Client: The target is a HEAT repeat domain-containing protein from Micrococcaceae, possibly just one domain of it. The site spans helices and adjoining loops, and the binder is a nanobody.

Target: MDRHDWDVHLPEPHRPRPDAGPVPPAAVLAGLESEDWQVREAACRVAGGQGVTEAERALEGLLADPDPRVRSAAAHALGTVGRESAARVLHGLVMDPDSVLASAAEEALERIAERLGRPDLRPGTDY

Starting nanobody: QVQLQESGGGLVQPGGSLRLSCAASGTDIGLNIMGWYRQAPGKERELVASITTDDKINYAESVEGRFTISRDNVKNTLYLQMNSLKPEDTAMYYCRDLTENSWGQGTQVTVSS

This is the structural model for those sequences.
Amino acid sequence: MDRHDWDVHLPEPHRPRPDAGPVPPAAVLAGLESEDWQVREAACRVAGGQGVTEAERALEGLLADPDPRVRSAAAHALGTVGRESAARVLHGLVMDPDSVLASAAEEALERIAERLGRPDLRPGTDY
Amino acid sequence: QVQLQESGGGLVQPGGSLRLSCAASGTDIGLNIMGWYRQAPGKERELVASITTDDKINYAESVEGRFTISRDNVKNTLYLQMNSLKPEDTAMYYCRDLTENSWGQGTQVTVSS
Repeated sequence: MDRHDWDVHLPEPHRPRPDAGPVPPAAVLAGLESEDWQVREAACRVAGGQGVTEAERALEGLLADPDPRVRSAAAHALGTVGRESAARVLHGLVMDPDSVLASAAEEALERIAERLGRPDLRPGTDY
Repeated sequence: QVQLQESGGGLVQPGGSLRLSCAASGTDIGLNIMGWYRQAPGKERELVASITTDDKINYAESVEGRFTISRDNVKNTLYLQMNSLKPEDTAMYYCRDLTENSWGQGTQVTVSS
């Protein structure tokens, strides 16, 4: 599908939005491994926004990324795609010395608990 | 119960080397996300190096090329080889099992002429 046929003068405001399509999971996974922290952070956001469940394991690893912005983005994405294994790591991060990460972990746990119907996963429980 | 015990810290001159060890019990560190953190006086504790369950390794920019994280799954021990040490590396160093949410008690590294 080639968008340049109508690229000449528009954005036409009424056009329905056939998105270019979601980013393929393989591309998201590759971005999560980029040497560029900005690409890793963006890939976390895409993984969360598109619900790329294939990214859960890579996102869990990025909770230990040396860049704090990547750590925070990974925690937020896990709120959308994470399951019990992610919740276990996130529970420890509520007490993390990086307060931004700790807050992101708390928010992620609330979302995981709600999504899975598992109130025992909420922050502050004895998980 | 997971327990982590660090050792190998000490006083060393700038340019010197140290190898920190973190002996683990109650868990198999080969299945876990593990990390080394440090805290200098008056500063926040920061992540220095980590190793994931898939053996991917990450370093803080300030130590990349000088520090090497590794683990010996037979001895259930995590290591941090620290080369080309600088006074800025002076800190208490902590081992952490992120998967089990467990911390060691720390080992002091002091780099001073």

Consultant: All binding effects here, like the structures, are predicted by computer rather than measured. Numbering runs sequentially along each chain, without an antibody scheme. Each trial makes replacements in the incumbent, the best binder so far, and is judged against it.

Client: What does I33N/N101L do? Binder Ile33 in CDR1 rests against target Glu60, and Asn101 in CDR3 against target Gly92.

Consultant: It is predicted to be severely damaging, with no reliable binding arrangement. Losing isoleucine's nonpolar bulk may matter, but either replacement could be responsible.

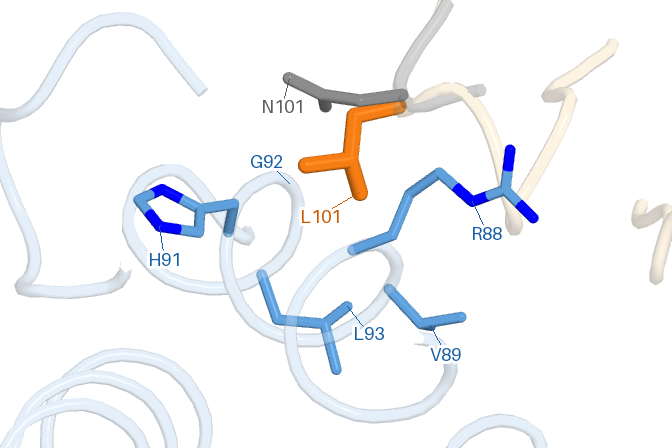
N101L overlaid on the earlier pose near target Gly92, with the old side chain gray, the new one orange and target residues blue. The close-ups each come from a single predicted structure, whose polar contacts are dashed; the text counts only contacts that most of the models share.

Client: And S50V/R96M? Binder Ser50 in CDR2 hydrogen-bonds to target Ala64's backbone. Arg96 in CDR3 bonds to target Gly92's backbone and salt-bridges target Asp96.

Consultant: This is computed to be strongly unfavorable. The binder's placement becomes uncertain, plausibly because nonpolar side chains cannot supply those bonds.

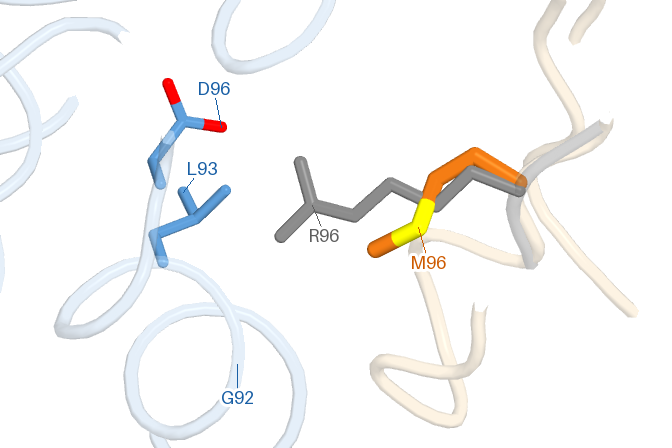
R96M overlaid on the earlier pose, near target Gly92 and Asp96.

Client: Y59L/R96F changes the same arginine, along with CDR2's Tyr59, which grazes target Pro66.

Consultant: The pair is predicted to be very damaging, and no convincing complex emerges. Phenylalanine lacks arginine's charge, a likely cause, though Leu59 may contribute.

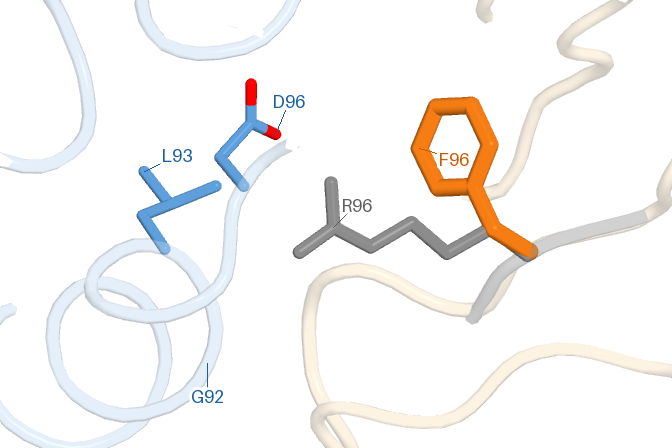
R96F overlaid on the earlier pose, near target Leu93 and Asp96.

Client: What about D54A/L98V? Binder Asp54 in CDR2 salt-bridges target Arg57, and Leu98 in CDR3 sits against target Ala64.

Consultant: That is computed to be unfavorable. Ala54 only brushes target Arg57, and Val98 scarcely reaches target Val89 and Leu93. Both the lost charge and the shorter side chain could cost something.

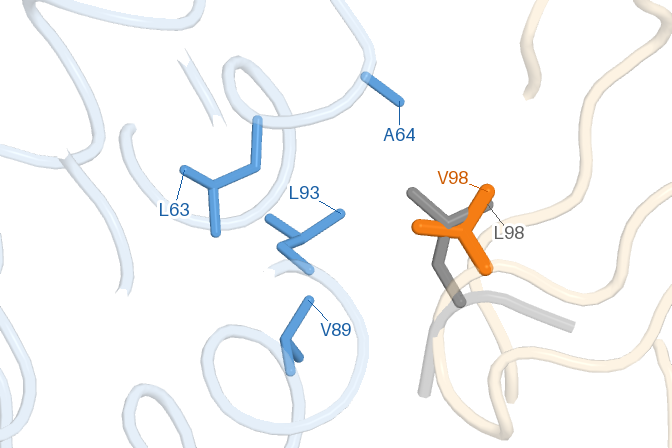
L98V among target Ala64, Val89 and Leu93.

Client: R96Y/L98I alters the binder's partners for target Asp96 and Ala64 together.

Consultant: It is predicted to be highly damaging, leaving no dependable pose. Tyrosine cannot keep the salt bridge, and isoleucine's earlier branching may fit poorly.

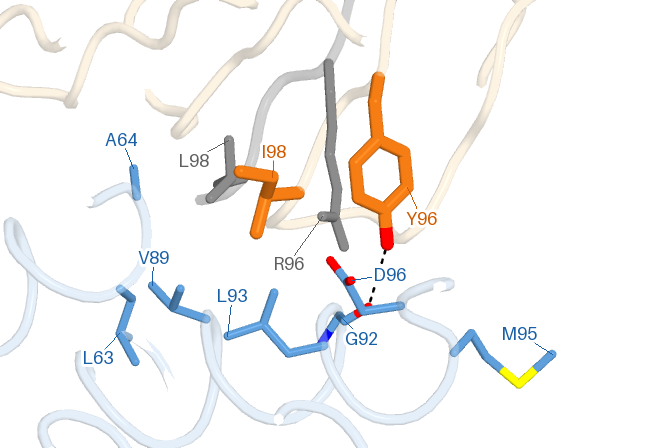
R96Y/L98I with target Ala64, Gly92 and Asp96.

Client: How does T53D/D54E fare? In CDR2, Thr53 hydrogen-bonds to target Arg57, beside Asp54's salt bridge.

Consultant: It is computed to be favorable, and both replacements enter the incumbent. Glu54 keeps the bridge, while Asp53 makes only glancing contact. Extra negative charge near the arginine, or glutamate's longer reach, may explain the gain.

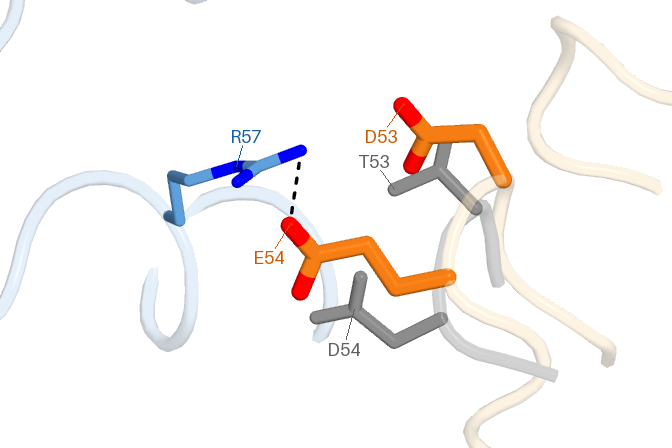
T53D/D54E beside target Arg57.

Client: And N58I/L98K? Binder Asn58 in CDR2 lies against target Pro66, and Leu98 still meets target Ala64.

Consultant: This trial is predicted to be severely damaging. The nanobody cannot be placed with confidence, perhaps because lysine brings charge to a largely nonpolar patch, although Ile58 may share the blame.

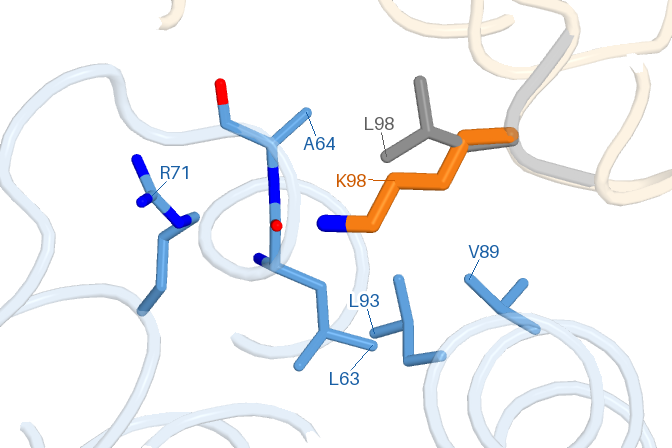
L98K overlaid on the earlier pose, near target Leu63, Ala64 and Arg71.

Client: T99S/N101P is all in CDR3. Thr99 skims target Arg88 and Val89, and Asn101 contacts target Gly92.

Consultant: The pair is predicted to be advantageous and is carried forward. Ser99 settles against target Arg88, while Pro101 hardly meets Gly92. Binder Asn32 gains a hydrogen bond to target Arg88 and Leu98 reaches target Leu63, though Thr52 leaves target Gly61. A smaller residue and a rigid proline may reseat the loop.

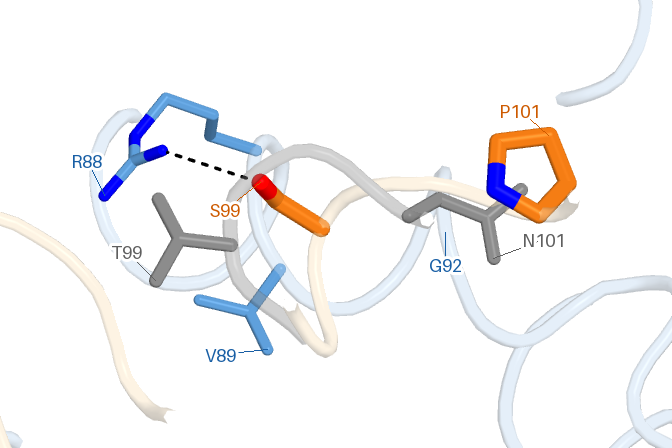
T99S/N101P with target Arg88, Val89 and Gly92.

Client: What of N58R/S99N, where the old residues lean on target Pro66 and Arg88, respectively?

Consultant: It is predicted to be tolerated, about level with the incumbent, which stays. Arg58 salt-bridges target Asp65, bonds to target Gly61's backbone and contacts target Leu62 and Pro66. However, Asn99 only grazes target Arg88, binder Asn32 loses its bond, and binder Leu47 leaves Asp65. Gains and losses may cancel.

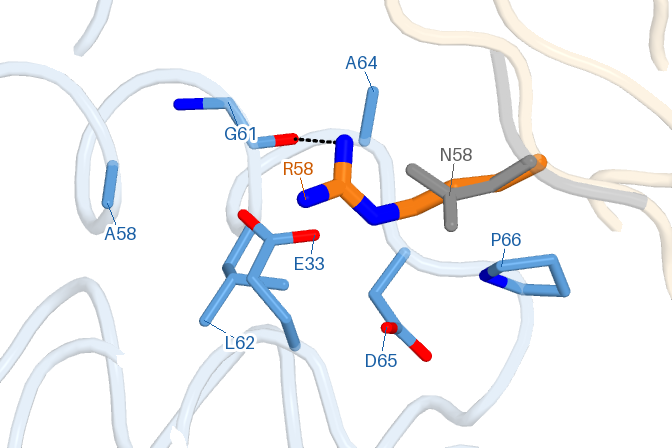
N58R near target Gly61, Asp65 and Pro66.

Client: And L98M/E100L? Leu98 now nestles against target Leu63 and Ala64, while CDR3's Glu100 brushes target Gly92.

Consultant: This is computed to be strongly unfavorable. Met98 contacts target Ala64 and Leu93, and Leu100 remains peripheral. Despite new contacts elsewhere, binder Ile33 leaves target Glu60, and Leu47 leaves target Asp65 and Pro66, suggesting a costly shift of the binder.

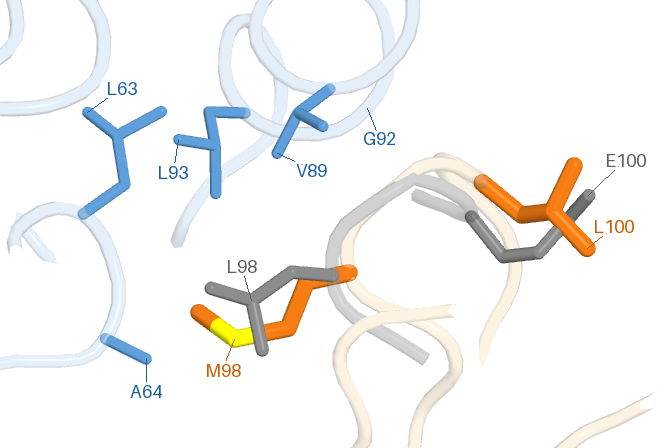
L98M/E100L with target Ala64, Gly92 and Leu93.

Client: In Y59W/R96K, the tyrosine lightly touches target Pro66, and the arginine holds target Gly92 and Asp96.

Consultant: That is predicted to be damaging. Trp59 stays marginal, and Lys96 keeps the backbone bond but loses the salt bridge. Positive charge alone seems insufficient, perhaps because arginine's reach matters.

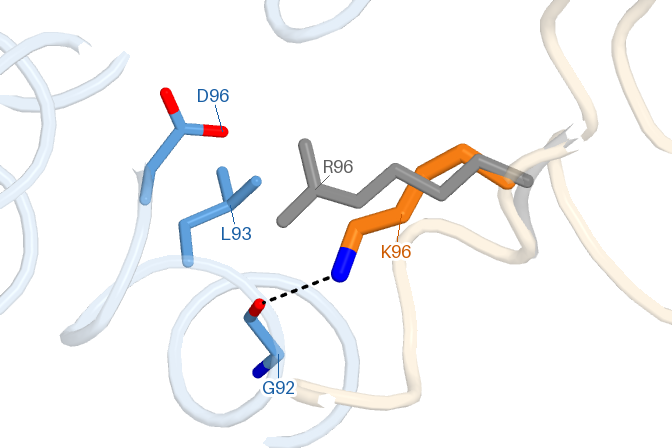
R96K near target Gly92 and Asp96.

Client: What happens with D53R/S99F? In the incumbent, Asp53 now salt-bridges target Arg57, and Ser99 rests on target Arg88.

Consultant: The combination is computed to be very unfavorable. Arg53 pairs with target Glu60 but sits close to target Arg57, probably repelling it. Phe99 covers target Arg88 and Val89, while binder Asn32 and Ile33 lose their contacts there, possibly through crowding.

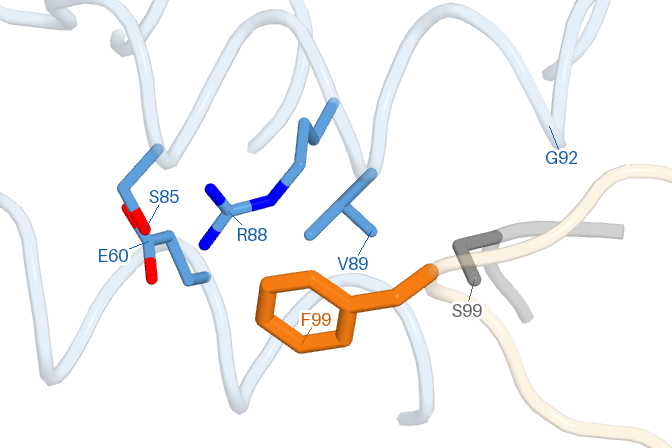
S99F beside target Arg88 and Val89.

Client: And N58R/P101H? Binder Asn58 lies on target Pro66, and Pro101 just skims target Gly92.

Consultant: This is predicted to be advantageous and becomes the incumbent. Arg58 salt-bridges target Asp65 and contacts target Leu62 and Pro66, despite the like charge of target Arg40 nearby. His101 hydrogen-bonds to the target backbone at Arg88 and Gly92 and rests against target His91. Binder Lys56 gains a salt bridge to target Glu33, while binder Asn32 and Arg96 lose hydrogen bonds. Since Arg58 brings no net gain alongside Asn99, histidine may be important, but neither replacement is tested alone.

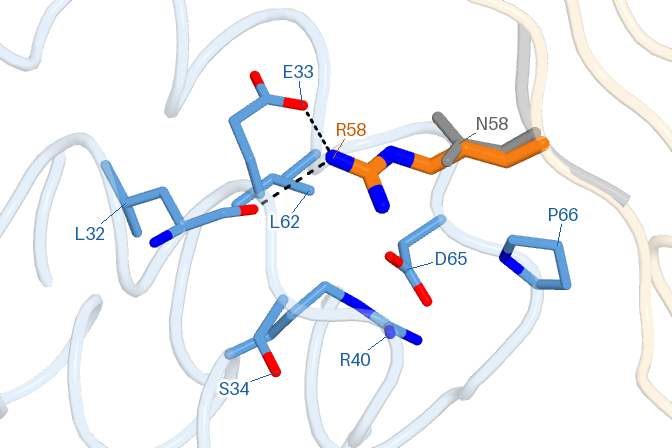
N58R among target Arg40, Leu62, Asp65 and Pro66.

Client: K56H/R96K changes Lys56 in CDR2 and Arg96, which salt-bridge target Glu33 and Asp96, respectively.

Consultant: It is computed to be unfavorable. His56 hydrogen-bonds to target Glu33, Lys96 scarcely reaches target Asp96, and binder framework residue Trp103 leaves target Pro97. Giving up both ion pairs probably explains it.

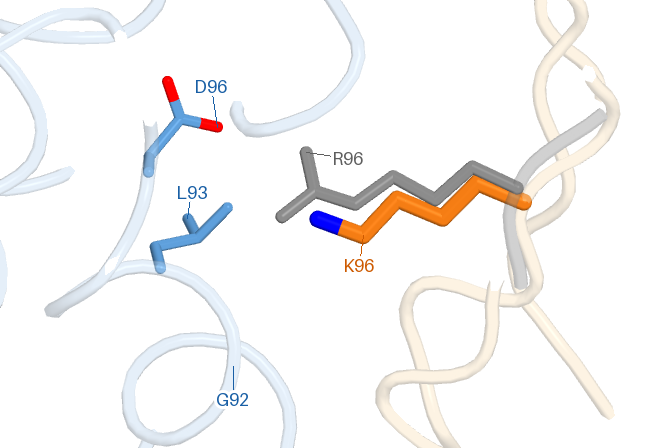
R96K with target Gly92, Leu93 and Asp96.

Client: How about L98G/E100D? Binder Leu98 sits on target Ala64, and Glu100 now grazes target Arg88.

Consultant: The pair is predicted to be severely damaging, with no trustworthy docking. Glycine removes the nonpolar side chain and may loosen the loop, while Asp100's share is unclear.

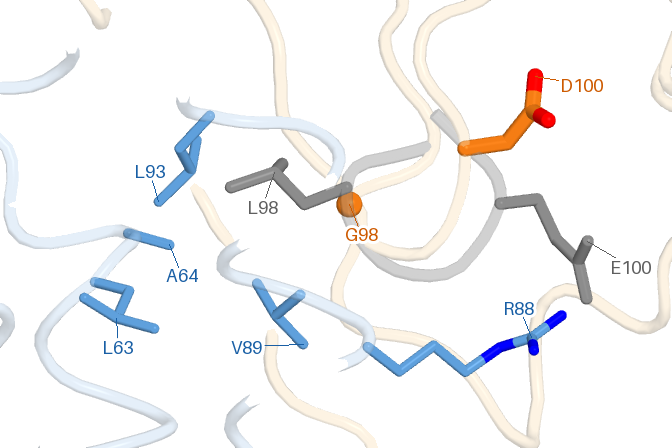
L98G/E100D overlaid on the earlier pose, near target Ala64 and Arg88.

Client: And K56H/R96T, again at the salt bridges to target Glu33 and Asp96?

Consultant: This is computed to be strongly unfavorable. His56 again bonds to target Glu33, but Thr96 makes no lasting contact. The design differs from K56H/R96K only at binder position 96, so the larger drop points to threonine, presumably too short and lacking charge.

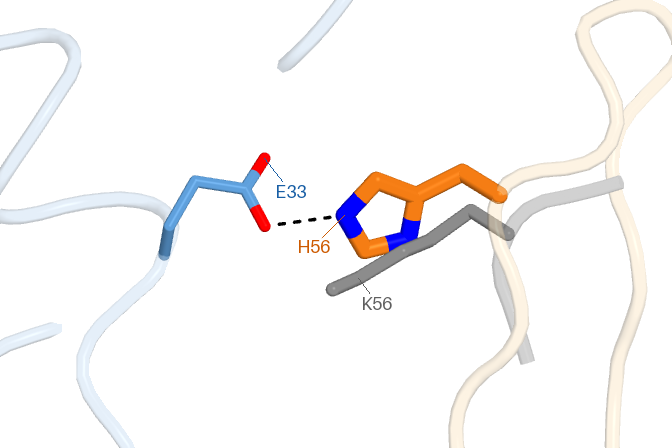
K56H beside target Glu33.

Client: Which design comes out best overall?

Consultant: The one carrying T53D/D54E/N58R/T99S/N101P. It is computed to be far more favorable than the start, with a confidently predicted interface.

Its sequence: QVQLQESGGGLVQPGGSLRLSCAASGTDIGLNIMGWYRQAPGKERELVASITDEDKIRYAESVEGRFTISRDNVKNTLYLQMNSLKPEDTAMYYCRDLSEHSWGQGTQVTVSS

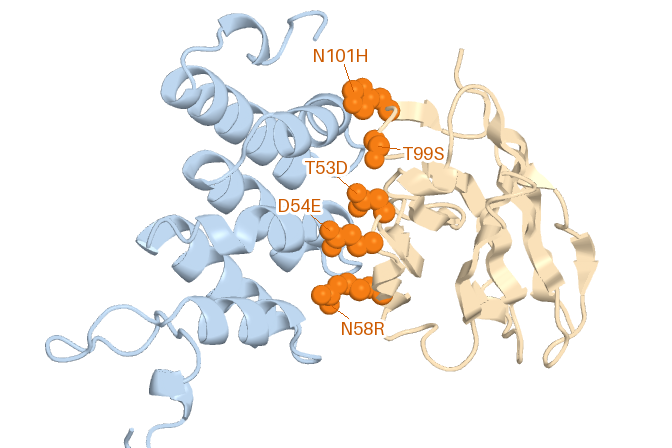
The final complex, with the target pale blue, the binder pale orange and side chains that differ from the start as orange spheres.

Client: So what does this target want from a binder?

Consultant: The predictions favor matched charges in CDR2: acids at 53 and 54 for target Arg57, lysine at 56 for target Glu33, and arginine at 58 for target Asp65. In CDR3 they favor arginine at 96 for target Asp96, leucine at 98 against target Ala64, a small serine at 99, and histidine at 101 to bond with the target backbone. Binder Ile33 and Ser50, with framework residues Arg45, Leu47 and Trp103, provide supporting contacts.

They argue against replacing Arg96, even with lysine, against reshaping or charging Leu98, and against combining positive charge at 53 with bulk at 99. Because the replacements come in pairs, most of these single-position preferences remain inferences.